# Designing a nanobody against UPF0235 protein F2940_03195

A tryptophan, large and aromatic, sits on a strand near the N-terminus of UPF0235 protein F2940_03195 from Actinomycetota bacterium. It and the surrounding loops form the site for a 117-residue nanobody. All structures and binding changes here come from a computer model, not from measurement.

The target sequence, possibly one domain of the protein: MNDPHLWWEGTATGMNLFVRVVPGAKKSEIAAITAEYVRIRLHAQAVEGQANAELLRFIAQWCNVRKSAVSLVNGEHARLKKVAIDGLYCPPDTTMF

The starting nanobody: QVQLQESGGGLVQAGGSLRLSCAASGSLSSFVAMGWYRQAPGKQRELVAVIMGRLILYADSVKGRFTISRDNAKNTVYLQMDSLRPEDTAVYYCNAIDRRRPEVQYWGQGTQVTVSS

Predicted complex (target, then binder):
């Protein structure tokens, strides 16, 4: 069963984000927030380890949390990724987008 | 106990309009987000619209036709549905996410919307 999800969800230890990535950008930035996911452009080559590392770094910066609080739950090889953020229970303010 | 109660469903002809209401048993400030989902027979439940603070998002299938809004004084969230189509026929559910425990979600009982051609 594939129930649609909101672009984020709460967990007992924090939250998860659902992210679609576009590598090869001039800078890492949030491109859009849709009902189901955040689209993020990454300043990284489309090389799995580099793109994933930049994604986690960018999310930590965006959410103002330590890099160690941000981890990839699944989607290592996919455009749609699930990212956990420990200790942050609601998304940051998105009014700037 | 948080309770959500939907109302405003019914039978309407294609091209018509309906306004759904979702009354919460307490202040809307206790929720980080509220929204509407729908489920047609034989299909999976799908997101329709969500309001989270000033952020409002819609499913692509309803964008431009449906409007979510809230009235904090009445502890009520609305879904204005215009230009209705037979494919909008579904049970519509109100949903809220607890602010203090966002892994906790609340659901209403659902209200039927039937759009005839």
């Amino acid at each position: 069963m594939n129930d649609p999800h909101l672009w984020w969800e709460g967990t007992a230890t924090g939250m998860n984000l659902f992210v679609r990535v576009v590598p090869g950008a001039k800078k890492s930035e949030i491109a859009a927030i849709t009902a189901e996911y955040v689209r993020i452009r990454l300043h990284a080559q489309a090389v799995e380890g580099q793109a994933n590392a930049e994604l986690l770094r960018f999310i930590a910066q965006w959410c103002n949390v330590r890099k160690s609080a941000v981890s990839l739950v699944n989607g290592e090889h996919a455009r749609l990724k699930k990212v956990a953020i420990d200790g942050l229970y609601c998304p940051p303010d998105t009014t700037m987008f | 106990q948080v309770q959500l109660q939907e109302s405003g469903g019914g039978l309407v002809q294609a091209g018509g309009s309906l306004r759904l209401s979702c009354a919460a048993s307490g202040s809307l400030s206790s929720f980080v987000a509220m929204g509407w989902y729908r489920q047609a027979p034989g299909k999976q439940r799908e997101l329709v619209a969500v309001i989270m603070g000033r952020l409002i998002l819609y499913a692509d299938s309803v964008k431009g036709r449906f409007t979510i809004s809230r009235d904090n004084a009445k502890n009520t969230v609305y879904l204005q549905m215009d230009s209705l189509r037979p494919e909008d026929t579904a049970v519509y559910y109100c949903n809220a996410i607890d602010r203090r425990r966002p892994e906790v979600q609340y659901w209403g009982q659902g209200t039927q919307v039937t759009v005839s051609s």

Numbering is sequential along each chain, with no antibody scheme. Each round edits the template, the best design so far, and is compared with it.

At the start, the nanobody's V32, M52, I97 and P102 lie against that tryptophan, the target's W8. Its V50 meets the target's L6, and its L57 rests on the target's I33, T34 and A35.

## The loops facing the target's A35, T95 and W8

What happens with L57I/E103R, in CDR2 and CDR3? The design ranks lower. L57 lies on the target's I33 to A35 and E103 on its T11, but the variant cannot be placed reliably, so its contacts are unknown. Either the shifted branch point or the reversed charge could be responsible.

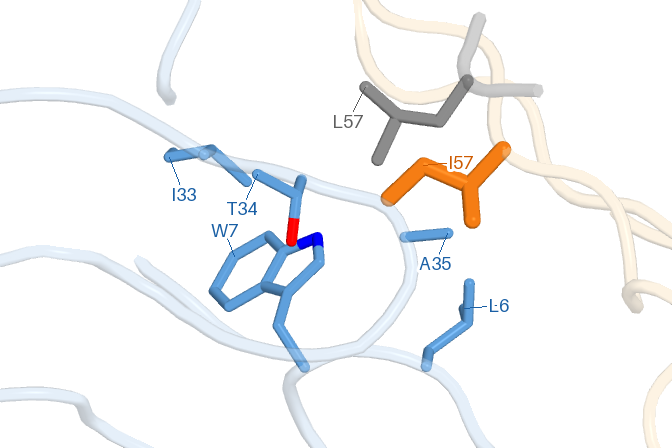
L57I near the target's I33, T34 and A35, with the old side chain gray, the new one orange and target residues blue. Dashes in these pictures mark polar contacts in a single prediction; the text follows the consensus of the predictions, so the two can differ.

How does R54Y/I97F fare? It brings a large predicted loss. In the template, R54 of CDR2 touches the target's T95 and I97 of CDR3 touches its W8. Rigid rings may fit these places poorly, though no dependable structure emerges to show it.

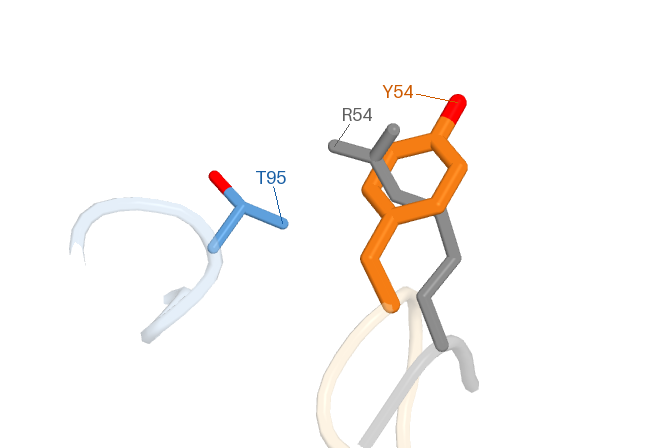
R54Y beside the target's T95.

And L57R/R99H? By the model, this design is far less likely to bind, and its position on the target is uncertain. R99 in CDR3 only grazes the target's C90, whereas L57 covers a largely nonpolar patch. A charge there is a plausible cost, but the edits are not separated.

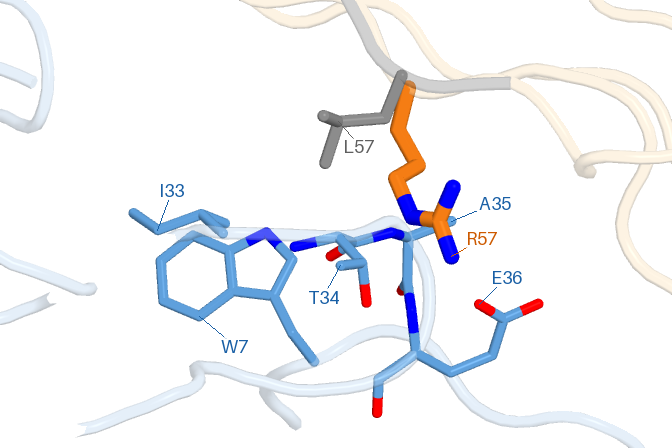
L57R laid onto the earlier design's pose, near the target's W7 and I33 to E36.

What does V32L/L57A do? It ranks lower, so the starting design remains the template. V32 in CDR1 rests on the target's W8 and C90, and leucine needs more room, while alanine at 57 offers little to cover the target's I33. Both explanations are tentative, since the model settles on no clear arrangement.

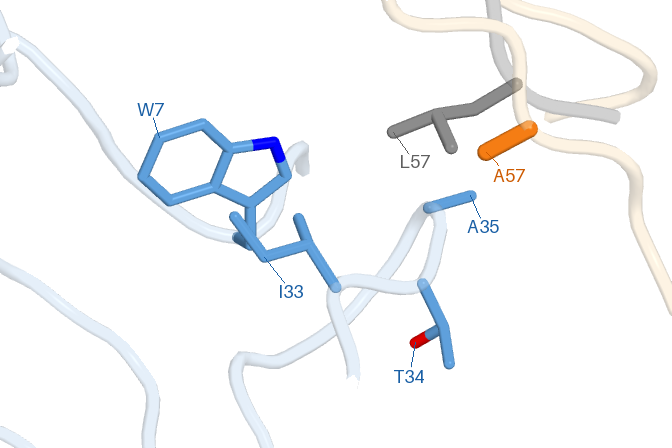
L57A near the target's W7, I33, T34 and A35.

What comes of the neighboring CDR2 edits L57F/Y58P? They give a large predicted gain and enter the template. F57 keeps the target's I33 and A35 and trades its T34 for W7, a good chemical partner for a phenyl ring. P58, like the tyrosine, only brushes the target's A35 and may instead stiffen the backbone.

The wider interface shifts too. Framework residues Y37 and R45 reach the target's P4, and L47 reaches its L6, while V32, L55 and I97 leave its C90, W7 and W8, respectively. The credit belongs to the pair.

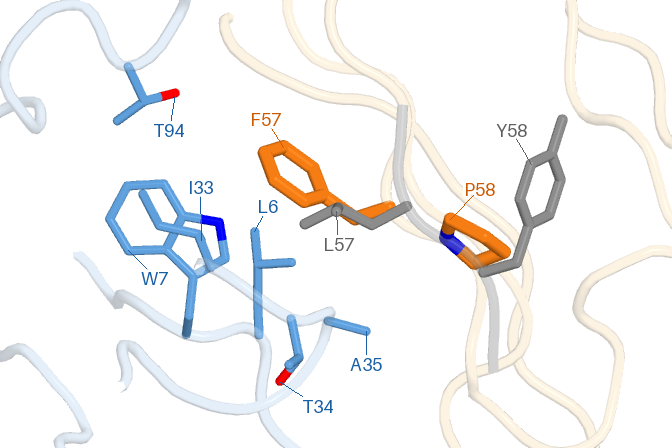
L57F/Y58P with the target's L6, W7, I33 and A35.

## The sides facing the target's W8 and T94

What is the effect of P102Y in CDR3? The design ranks far lower. The compact proline sits against the target's W8, and with tyrosine the model finds no trustworthy complex. The space may be too tight for the ring.

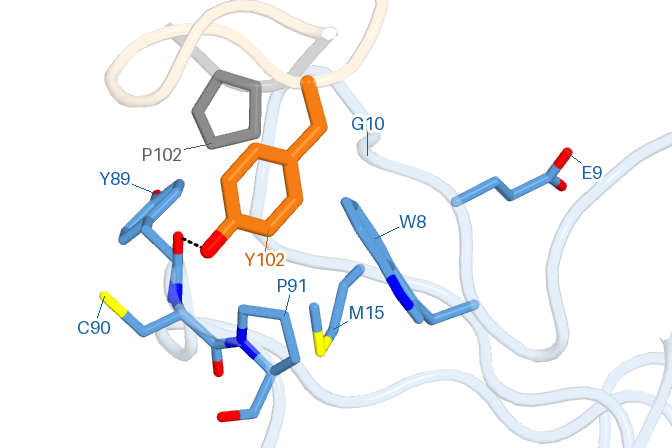
P102Y among the target's W8, G10, Y89 and C90.

How about V32I/L55Q, in CDR1 and CDR2? The pair is a predicted gain and is carried forward. I32 stays on the target's W8 with a little more nonpolar surface. Q55 lies along the target's T94 and T95 as leucine does, but also hydrogen-bonds to the backbone and side chain of T94. An amide suits this polar loop, although its share of the gain is not isolated.

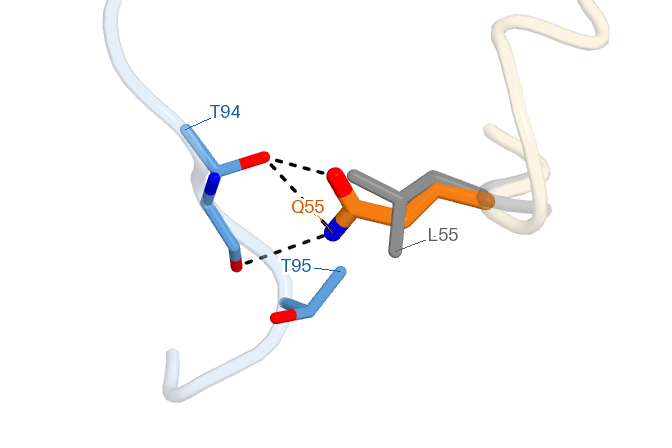
L55Q beside the target's T94 and T95.

Where does V50T/F57I, both in CDR2, leave the design? It ranks far lower. T50 still meets the target's L6, now bringing a hydroxyl to a nonpolar partner, and I57 keeps the target's W7, I33 and A35 while adding T34. L47 picks up the target's A35 and M52 its W7 and P91, but Q55 loses its packing on the target's T94 and T95 and its bond to the T94 backbone. The new contacts seem to be poor compensation.

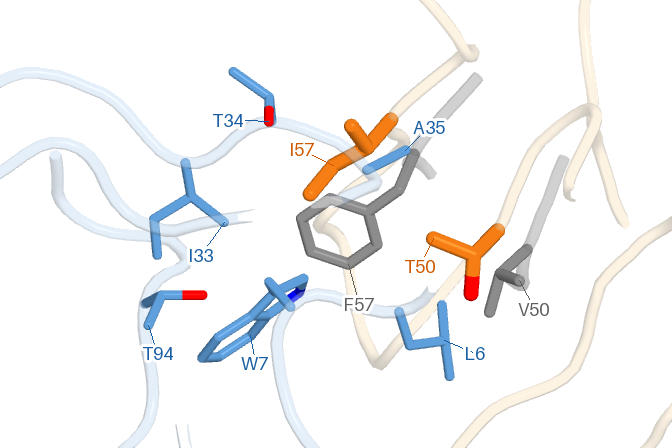
V50T/F57I with the target's L6, W7 and I33 to A35.

What does the model make of P102R? It predicts a large loss. A long, charged chain replaces the proline on the target's W8, and no reliable complex results. As with tyrosine, size is a reasonable suspect.

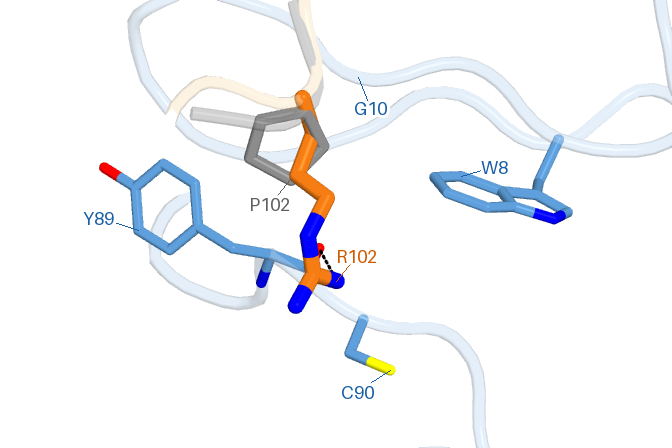
P102R near the target's W8, G10, Y89 and C90.

What follows from P58A alone? The design is less likely to bind, by the model. Both residues merely skim the target's A35, so contacts do not explain the drop. Proline's restricted backbone may help to position the neighboring F57.

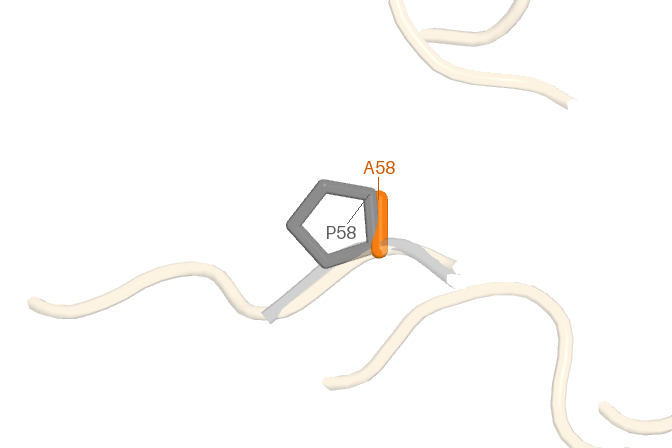
P58A, with no target residue close enough to be drawn.

## CDR3 beside the target's Y89

How does P102T compare? It ranks higher and joins the template. Threonine keeps the contact with the target's W8 and adds a hydrogen bond to the backbone of its Y89. Being small, with both a methyl and a hydroxyl, it appears to suit a spot where an aromatic ring lies beside polar backbone.

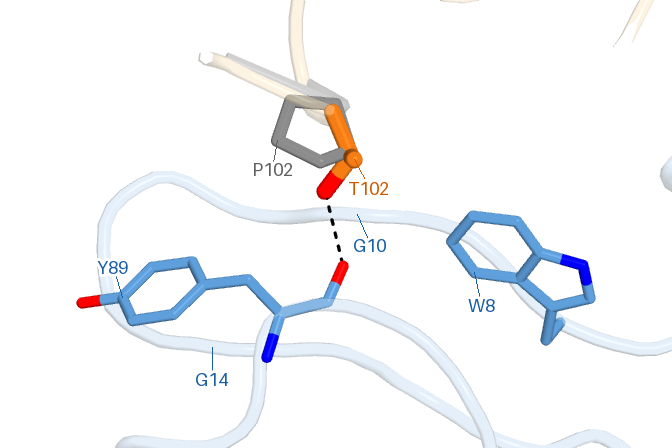
P102T near the target's W8, G10, G14 and Y89.

What happens with T102H? The result is a large predicted loss, even though histidine retains the contact with the target's W8 and the bond to its Y89. Elsewhere, F57 gains the target's L6, but I32 loses its C90, and Q55 loses its packing and backbone bond at the target's T94. The bulkier ring may nudge the whole nanobody out of register.

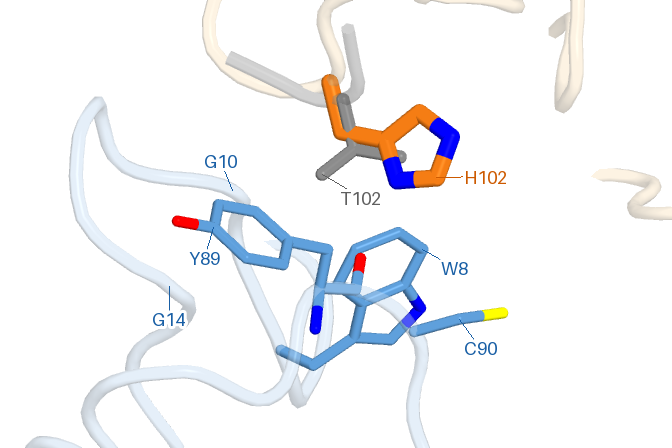
T102H near the target's W8, G10, Y89 and C90.

And V50W/T102P? This pair ranks far lower. W50 still meets the target's L6, and P102 touches its W8, G10 and Y89 but gives up the hydrogen bond. R45 gains a salt bridge to the target's D3, and I97 regains its W8. Proline is already known to rank below threonine, and the much larger residue at 50 may add to the cost.

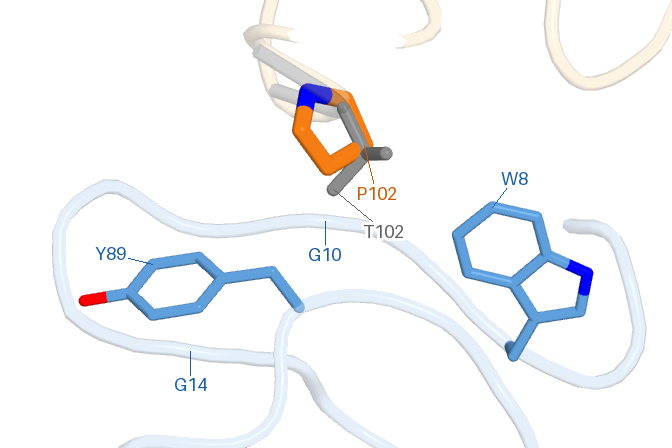
T102P near the target's W8, G10, G14 and Y89.

What is the outcome of A59F/T102Y? The model makes it far less likely to bind and cannot place it with confidence. A59 in CDR2 is only just in reach of the target's A35 and E36, while T102 engages its W8 and Y89. The earlier P102Y result suggests tyrosine could suffice for the loss, leaving the effect of F59 unknown.

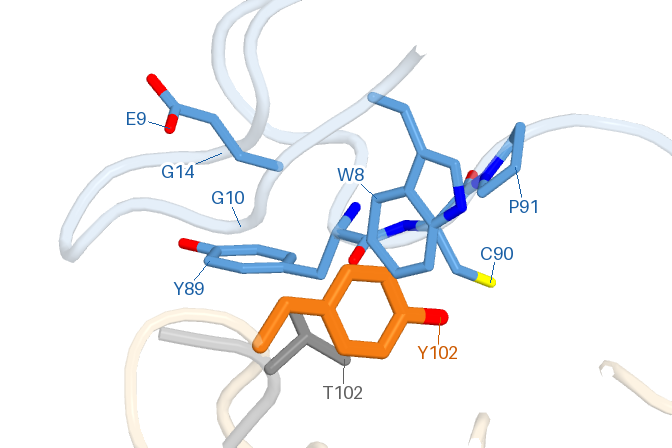
T102Y laid onto the earlier design's pose, among the target's W8, G10, Y89 and C90.

## CDR2 and CDR3 near the target's A35, T11 and Y89

How does P58Y/E103Y turn out? It is a large predicted loss, with no dependable structure. The edits remove the proline near the target's A35 and put a ring where E103 meets its T11. Losing proline is costly in P58A too, but Y103 may also contribute.

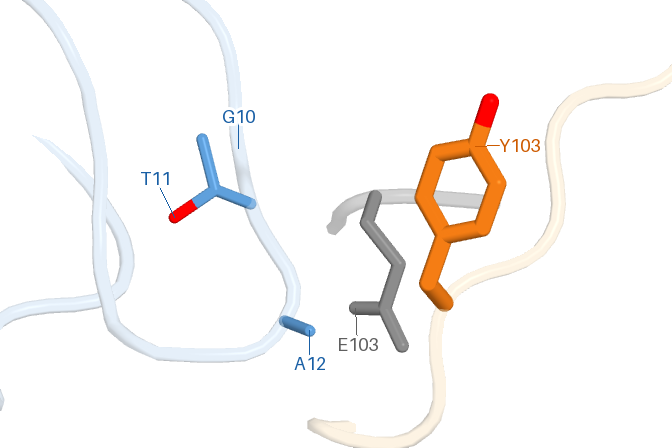
E103Y laid onto the earlier design's pose, near the target's G10, T11 and A12.

What about F57Y/E103Y? Again the design ranks far lower, and its contacts cannot be read. A hydroxyl on the ring at 57 might be unwelcome among the target's W7, I33 and A35. However, E103Y is shared with the previous round and could account for both losses.

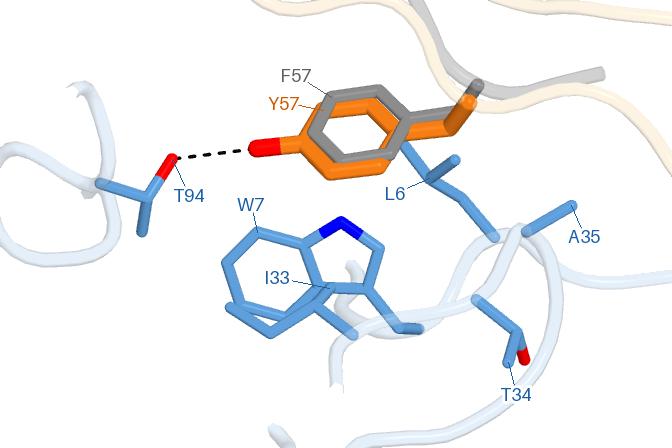
F57Y near the target's L6, W7, I33 and A35.

What does E103A do by itself? The ranking is about level, and the template keeps glutamate. Alanine still touches the target's T11, and I97 regains its W8. The negative charge therefore seems dispensable.

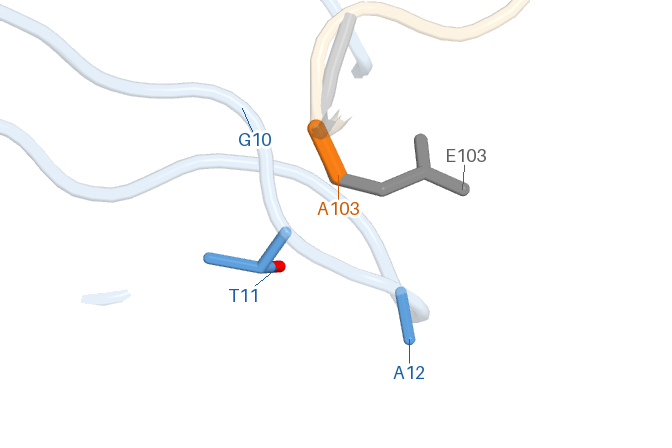
E103A beside the target's G10, T11 and A12.

How does T102S fare? It ranks lower. Serine preserves the contact with the target's W8 and the bond to its Y89 backbone, and I97 returns to W8, so the contacts alone give no reason. Threonine's extra methyl probably fills space or steadies the hydroxyl.

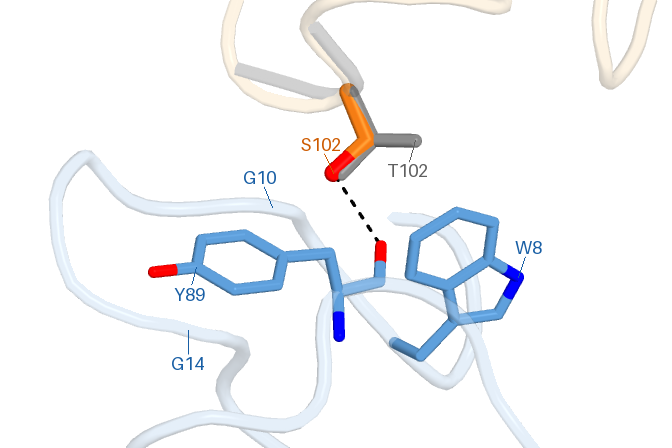
T102S near the target's W8, G10, G14 and Y89.

What comes of P58G/T102N? The model predicts a large loss and offers no reliable placement. Glycine may loosen the backbone near the target's A35, and asparagine may fit less neatly than threonine between its W8 and Y89. Neither can be blamed alone.

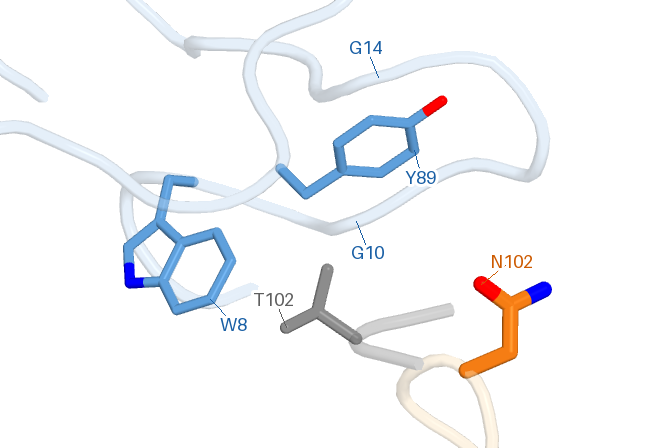
T102N laid onto the earlier design's pose, near the target's W8, G10, G14 and Y89.

## The whole interface

The best design carries V32I/L55Q/L57F/Y58P/P102T. It ranks far higher than the start, and its predicted interface is confident.

Its sequence: QVQLQESGGGLVQAGGSLRLSCAASGSLSSFIAMGWYRQAPGKQRELVAVIMGRQIFPADSVKGRFTISRDNAKNTVYLQMDSLRPEDTAVYYCNAIDRRRTEVQYWGQGTQVTVSS

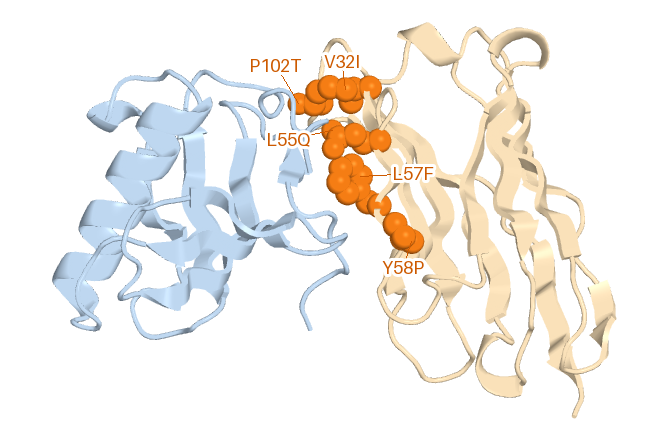
The final complex, with the target pale blue, the nanobody pale orange and the side chains that differ from the start as orange spheres.

## What this target wants

The predictions favor nonpolar cover for the target's L6, W7 and W8, with hydrogen bonds nearby. The nanobody's I32 and M52 lie on W8, its L47 and V50 on L6, and its F57 on the target's W7, I33 and A35. The framework adds Y37 and R45 on the target's P4, and Q44 on its M1.

The firmest evidence comes from single edits. At nanobody position 102, the model prefers a small, branched hydrogen-bond donor: threonine ranks above proline and serine, while tyrosine, arginine and histidine bring large predicted losses. At 58, proline is favored over alanine despite scant contact. At 103, alanine serves about as well as glutamate.

Paired edits support a phenyl ring at 57, isoleucine at 32 and an amide at 55 that reaches the target's T94, though none is tested alone. The predictions argue against bulk at 102 and against giving up P58. More tentatively, they discourage a polar or oversized residue at 50, replacing F57, and large side chains at 103.